# A nanobody against DivK

Binding this face of DivK means covering nonpolar side chains that lie among acidic and basic ones. Burying a nonpolar group is usually favorable, but a charge stripped of its water needs a partner, so a binder has to match both shape and charge.

The target is the polar-differentiation response regulator DivK from a Candidatus Lokiarchaeota archaeon, and the binder is a nanobody (VHH). All the complexes here are computer models, and the binding outcomes are predictions drawn from them.

Target sequence: MEKKVVVIEDDPKNMKLFKAIIQSIQDVKIYGETRGDRGLILIKKVKPDLIILDIRLPKLDGIEICKQLRRLEDFRETPILAVTAFAMKGDKERILKAGFDEYISKPIKVSEFKKKVRYHLKV

Starting nanobody: EVQLQASGGGLVQPGGSLRLSCAASGIIISRAVTSWYRQAPGKQREVVATIDRGGITTYQDSVEGRFTISRDMAKNTVYLQMNSLKPEDTAVYFCNAKFEFFDGLEYWGQGTQVTVSS

Structure prediction before any mutation:
Amino acid sequence: MEKKVVVIEDDPKNMKLFKAIIQSIQDVKIYGETRGDRGLILIKKVKPDLIILDIRLPKLDGIEICKQLRRLEDFRETPILAVTAFAMKGDKERILKAGFDEYISKPIKVSEFKKKVRYHLKV
Amino acid sequence: EVQLQASGGGLVQPGGSLRLSCAASGIIISRAVTSWYRQAPGKQREVVATIDRGGITTYQDSVEGRFTISRDMAKNTVYLQMNSLKPEDTAVYFCNAKFEFFDGLEYWGQGTQVTVSS
Repeated sequence: MEKKVVVIEDDPKNMKLFKAIIQSIQDVKIYGETRGDRGLILIKKVKPDLIILDIRLPKLDGIEICKQLRRLEDFRETPILAVTAFAMKGDKERILKAGFDEYISKPIKVSEFKKKVRYHLKV
Repeated sequence: EVQLQASGGGLVQPGGSLRLSCAASGIIISRAVTSWYRQAPGKQREVVATIDRGGITTYQDSVEGRFTISRDMAKNTVYLQMNSLKPEDTAVYFCNAKFEFFDGLEYWGQGTQVTVSS
């Protein structure tokens, strides 16, 4: 009953934090990438139970990754969480329209992040 | 350019039936909590029926057993089947989509008039 999470994040401090939080959840395996283009390949290979995408990524941004995934049958229903430093009104709507299920604001609050991950993994 | 297009209202006799439709564009309706509201002249807008993201439905007491909310994922549309209509069901009906995970960001359709009279 091992759940798989893919995190795409180019900031090493944020990636380290996400790994620490997610690894604290029993029976969850985390996969990481730092670039959008490599991240999209990783997601398709792993077929994770949850995807966490920073909006701003090198090569292929998180909005575009989400849009591409939602065109694929395998990922139509997969939970995808956006990570963003800015959650202005227009940003929320843009994130919603791209097909994300929820967003997480920076700076990351550990308990809030863990709660959202557990909710979308159903653990 | 999010739009909720409500339609299907009209004039019916008591005991009659109508089906309201709310077609969504610019959003995926199944990711919202969707509701039908109604507003009679001089009254406050009130919730009539709700279907949540998991498909769980709830109804106002006065319509339970007579109204059914449903959705068609392929058509991105929410329906309200209204049976055994009564004069007190006369109102403008509105659909609403609310995205709980986006701080309650919500969208309203334009109303469709339902009139029940002999």

Residues are numbered sequentially along each chain, not by an antibody scheme. Every replacement is in the binder, and each variant is built on and compared with the incumbent, the best design so far.

## CDR3 and CDR1 across the helix and strand

The first variant is Phe99Ile + Phe101Ala, in CDR3. Phe99 rests on the target's helical Leu96, and Phe101 on its Glu102, Tyr119 and His120. Where these replacements are made, predicted affinity falls steeply. No reliable binding pose emerges, so new contacts cannot be read. Lost packing surface is a plausible cause, though neither replacement is isolated.

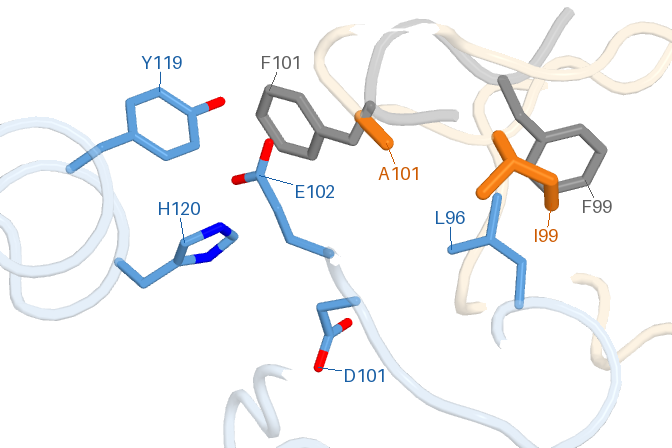
Phe99Ile + Phe101Ala, with old side chains gray, new ones orange, and target residues including Leu96, Glu102 and Tyr119 blue. Dashes in these pictures mark polar contacts in a single prediction; the text counts only contacts that most of the models share.

Arg31Tyr changes a CDR1 residue that forms a salt bridge with the target's Asp101 and a hydrogen bond to its Arg76 backbone, while lying near the like charge of its Arg70. With this replacement, the modeled complex seems far more loosely bound. Its pose is uncertain, but the salt bridge probably outweighs the nearby repulsion, and tyrosine cannot supply it.

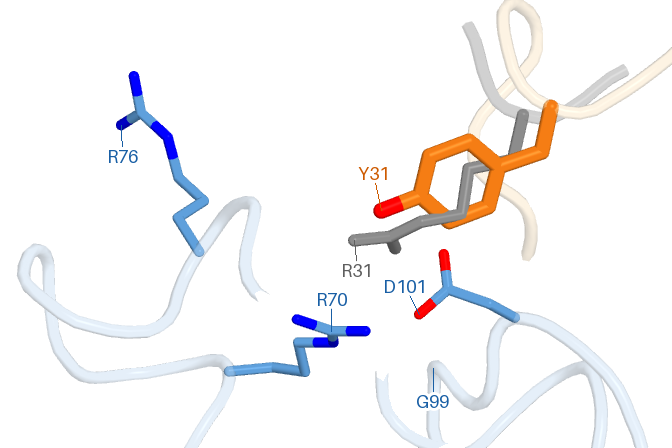
Arg31Tyr near the target's Arg70, Arg76 and Asp101.

Gly26Lys + Phe99Ile alters a CDR1 glycine that grazes the target's Lys97, along with the ring on its Leu96. The predicted complex is likely much looser than the incumbent's. The model finds no convincing placement. Lysine may repel Lys97, or isoleucine may cover Leu96 poorly.

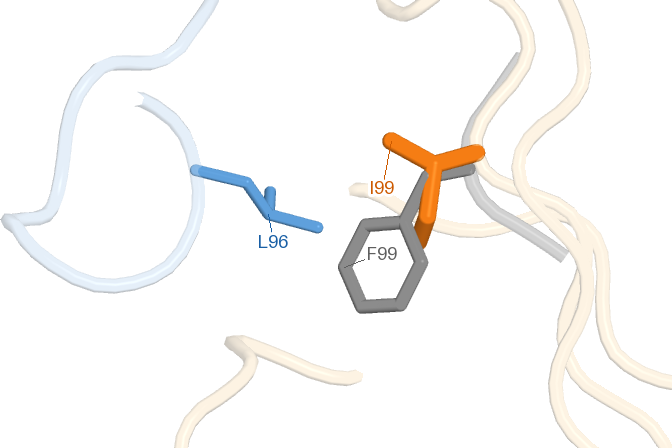
Phe99Ile beside the target's Leu96.

Phe99Leu + Phe101Pro replaces the rings that meet the target's Leu96 and its Glu102, Tyr119 and His120. Here the binder's computed affinity drops sharply. No dependable pose remains. Besides the loss of both rings, proline's constrained backbone could distort CDR3.

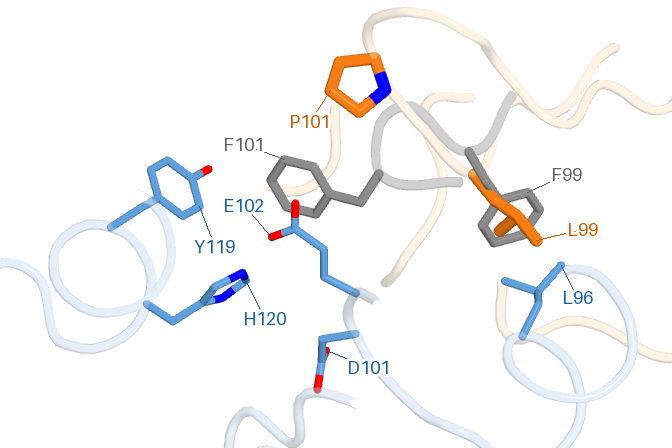
Phe99Leu + Phe101Pro laid onto the incumbent's pose, near the target's Leu96, Glu102 and Tyr119.

Phe101Glu + Leu105Gln changes the same Phe101 and a CDR3 leucine lying against the target's Glu93. With this pair, the complex is predicted to be much more weakly bound. The binder cannot be placed with confidence. A glutamate facing the target's Glu102 would bring like charges together, although the glutamine may also contribute.

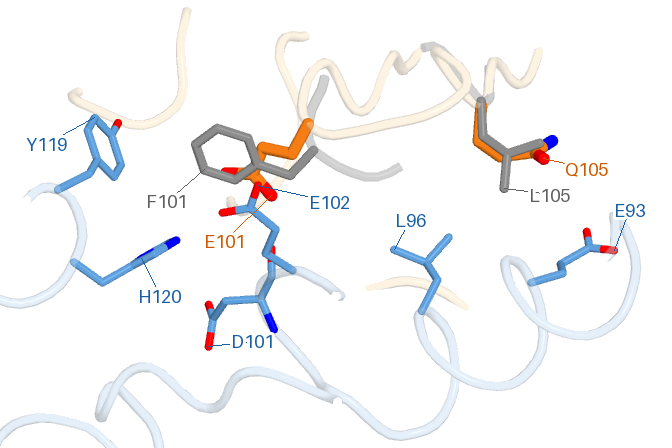
Phe101Glu + Leu105Gln laid onto the incumbent's pose, near the target's Glu93, Glu102 and Tyr119.

## Where the target's helix meets its strand

Phe102Asp replaces a CDR3 ring nestled among the target's Ile95, Leu96, Phe100, Asp101, Glu102 and Tyr103. The complex bearing it is expected to be far looser than the incumbent's. It has no trustworthy pose. Aspartate would put a small, charged group into a partly nonpolar site bordered by acids.

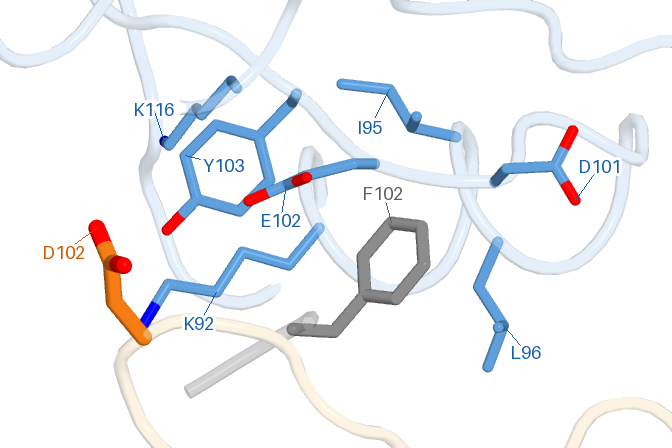
Phe102Asp laid onto the incumbent's pose, among the target's Ile95, Leu96, Glu102 and Tyr103.

Phe102Asn puts a neutral amide in place of that same ring. Where it is made, predicted affinity plunges. Again the pose is unresolved. Asparagine resembles aspartate without the charge, so repulsion alone cannot explain both results, and the site probably needs nonpolar bulk.

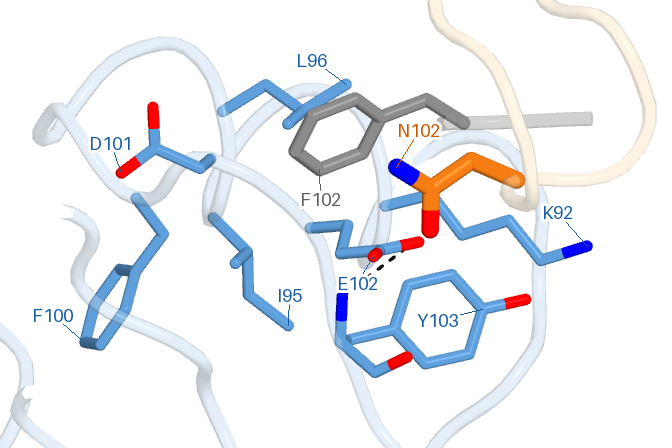
Phe102Asn among the target's Ile95, Leu96, Phe100 and Tyr103.

## Along the helix from Glu93 to Lys97

Gly26His adds a side chain where the binder only brushes the target's Lys97. With it, the modeled complex seems about as tightly bound as before. Histidine makes the same glancing contact, suggesting that this position has room but little to grip. The starting design remains the incumbent.

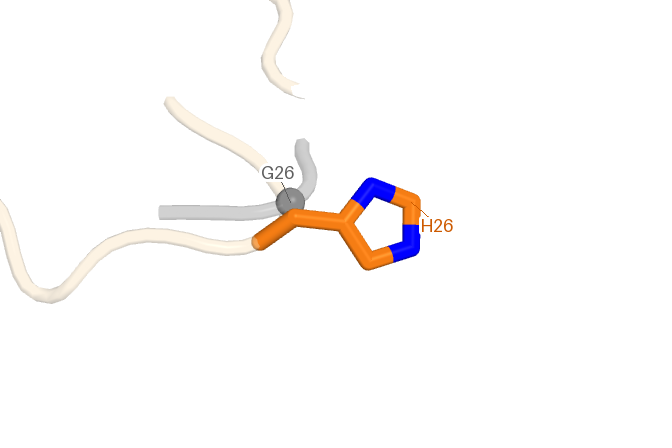
Gly26His, with no target residue close enough to be drawn.

Tyr107Asn replaces a CDR3 residue that hydrogen-bonds to the target's Glu93 and leans on its Leu96. The predicted complex is likely much looser than the incumbent's. No clear pose is found. Asparagine can form hydrogen bonds, but it probably lacks the reach for Glu93 and the surface for Leu96.

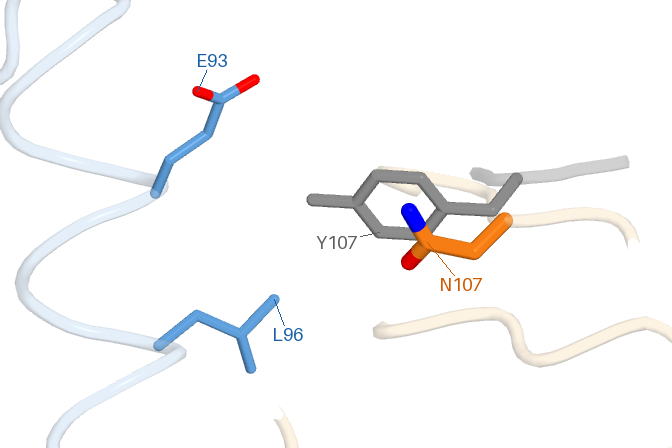
Tyr107Asn near the target's Glu93 and Leu96.

Leu105Pro changes the leucine lying against the target's Glu93. Where proline is introduced, computed affinity declines steeply. The model does not settle on a pose. Lost packing would fit both this and the earlier glutamine variant, and proline may also bend the loop.

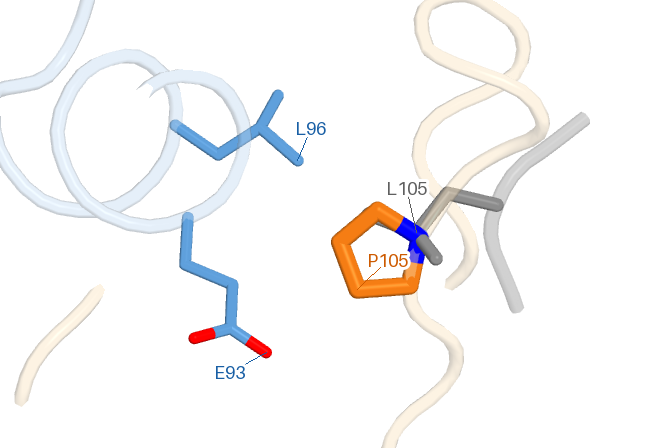
Leu105Pro near the target's Glu93 and Leu96.

Arg53Thr + Phe99Leu alters a CDR2 arginine that skims the target's Tyr119, and the ring on its Leu96. With both, the complex is predicted to be far more loosely bound. Its pose is again unreliable. All four variants lacking Phe99 fare badly, which suggests that the ring matters, but each carries another replacement.

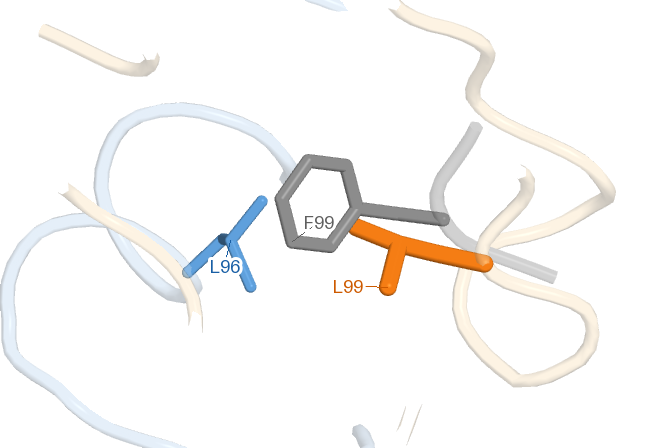
Phe99Leu beside the target's Leu96.

## The flanks near Arg70 and Glu102

Ile28Tyr changes a CDR1 residue that has no lasting contact with the target. The modeled complex is likely tighter than the incumbent's, and this variant takes its place. Tyr28 packs against the target's Arg70, Ala98 and Gly99, probably because the longer, flat side chain reaches surface that isoleucine misses.

Elsewhere, the binder's Arg31 gains contact with the target's Glu77, and Leu105 with its Leu96. The binder's Phe101 leaves the target's His120, and Asp103 loses a hydrogen bond to the target's Tyr103.

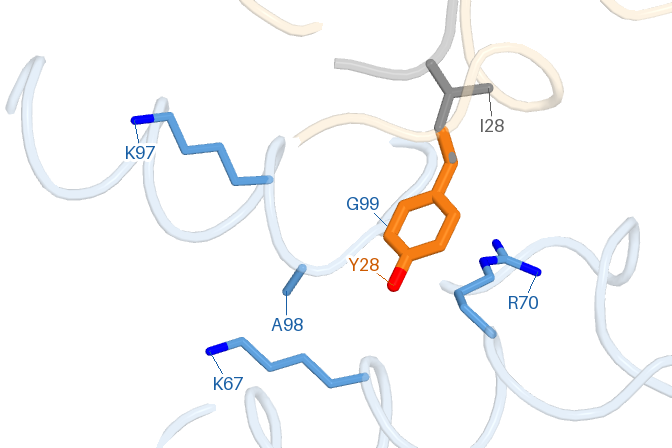
Ile28Tyr near the target's Arg70, Ala98 and Gly99.

Asp52Lys + Phe101Arg changes a CDR2 residue without steady target contact and the ring now resting on the target's Glu102 and Tyr119. Where these are made, predicted affinity climbs, and both are carried forward. Arg101 keeps those two contacts and adds a salt bridge to Glu102, while the binder's framework Met73 comes to rest on the target's Arg76 and Glu77.

A long, positive side chain plausibly suits this spot better than the alanine, proline or glutamate seen earlier. Lys52 makes no steady contact, but its charge reversal could help at a distance, so the credit cannot be divided.

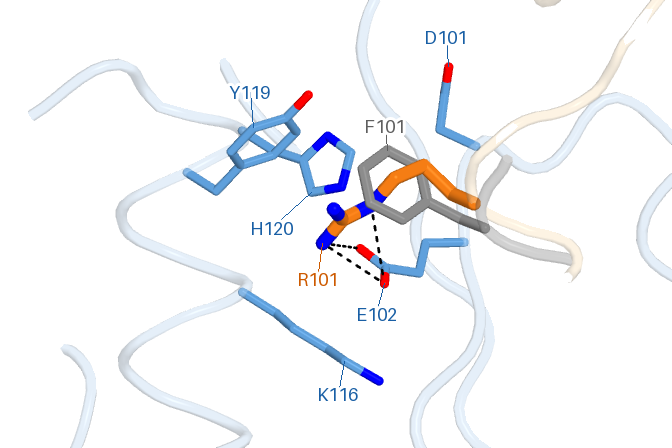
Phe101Arg near the target's Asp101, Glu102 and Tyr119.

Phe102Asp + Tyr107Leu removes the ring seated by the target's Ile95, Leu96 and Tyr103, and the hydroxyl bonded to its Glu93. With this pair, the modeled complex seems far more loosely bound. No credible pose results. Phe102Asp was already damaging alone, so little can be inferred about the leucine.

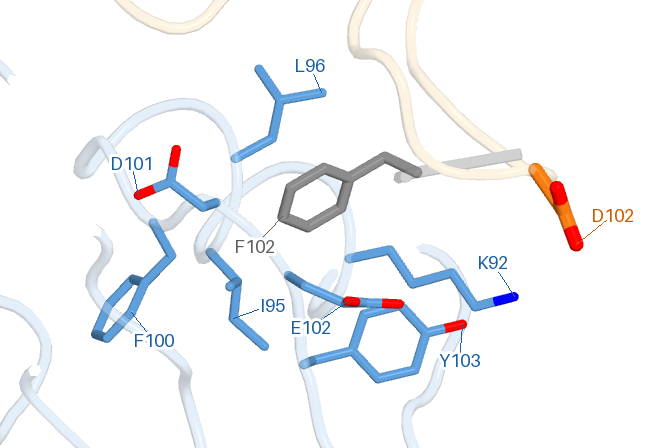
Phe102Asp laid onto the incumbent's pose, among the target's Ile95, Leu96 and Tyr103.

Tyr28Trp + Arg53Lys changes the ring on the target's Arg70, Ala98 and Gly99, and an arginine that in this incumbent pairs with its Asp101. The predicted complex is likely tighter than the incumbent's, so both replacements are kept. Trp28 retains Arg70 and Gly99 and trades Ala98 for the target's Arg71, while Lys53 preserves the salt bridge. A broad indole suits packing against arginines and may explain the gain, though it is not tested alone.

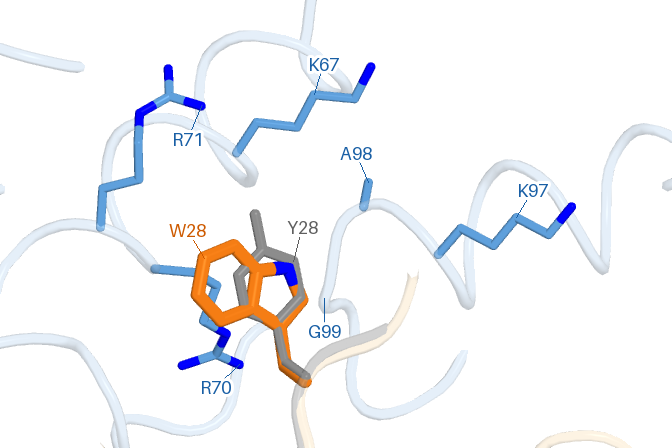
Tyr28Trp near the target's Arg70, Arg71 and Gly99.

## CDR1 beside Leu96 and Asp101

Gly26Asp + Ile27Asn replaces two residues that lightly touch the target's Lys97, with Ile27 also grazing its Leu96. Where they are made, computed affinity falls sharply. Neither new side chain holds a steady contact. The binder's Arg31 gains contact with the target's Gly99 and hydrogen bonds to the backbones of its Leu96 and Phe100. However, Trp28 loses the target's Arg70 and Arg71, and framework Val2 loses its Lys97. The polar pair seems to shift CDR1, costing more packing than the new bonds repay.

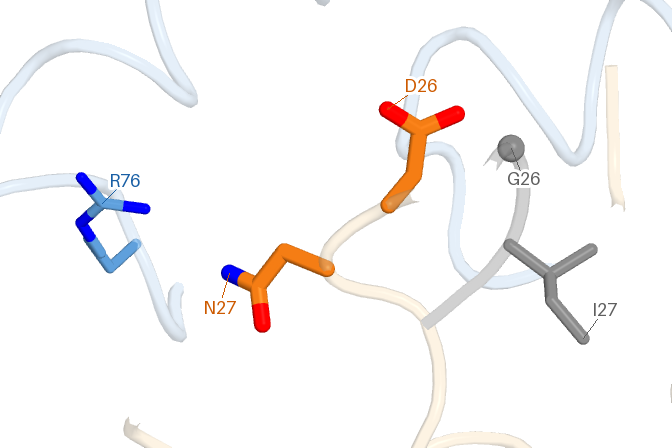
Gly26Asp + Ile27Asn, with the old binder laid onto the new pose and the target's Arg76 drawn.

Ile27Val + Arg31Ala shortens that same isoleucine, along with the arginine that packs on the target's Arg70 and Glu77 and pairs with its Asp101. With both, the complex is predicted to be much more weakly bound. Val27 packs on the target's Leu96 and Ala31 touches its Asp101, but the salt bridge is gone and Trp28 loses the target's Arg71. Losing Arg31 is the likelier cause, given the earlier tyrosine result, although valine may contribute.

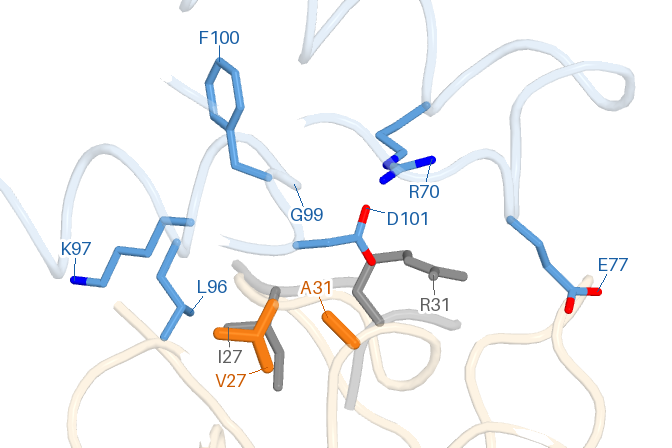
Ile27Val + Arg31Ala near the target's Arg70, Glu77, Leu96 and Asp101.

## What this face of DivK asks of a binder

The best design overall carries Ile28Trp + Asp52Lys + Arg53Lys + Phe101Arg. It is predicted to bind far better than the starting nanobody, with a confidently modeled interface.

Final nanobody: EVQLQASGGGLVQPGGSLRLSCAASGIWISRAVTSWYRQAPGKQREVVATIKKGGITTYQDSVEGRFTISRDMAKNTVYLQMNSLKPEDTAVYFCNAKFERFDGLEYWGQGTQVTVSS

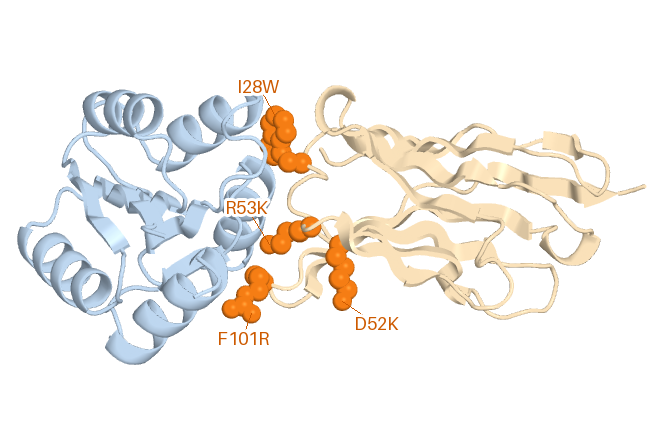
The final complex, with the target pale blue, the binder pale orange, and side chains that differ from the start as orange spheres.

The predictions favor a nonpolar core around the target's Leu96. The binder's Phe102 fills the site between helix and strand, Leu105 adds packing, and Tyr107 both covers Leu96 and hydrogen-bonds to the target's Glu93. Phe99 also appears worth keeping, on less direct evidence. At the flank, a large aromatic at binder position 28 is favored against the target's Arg70 and Gly99.

Around this core, the models favor complementary charges. The binder's Arg31 and Lys53 pair with the target's Asp101, and its Arg101 with the target's Glu102. The binder's Asp103, never varied, pairs with the target's Lys92.

The predictions argue against small polar residues at binder positions 102 and 107, proline at 105, and loss of Arg31. More tentatively, they disfavor an acid at binder position 101 and a polar pair at 26 and 27, although position 26 accepts histidine with little predicted change.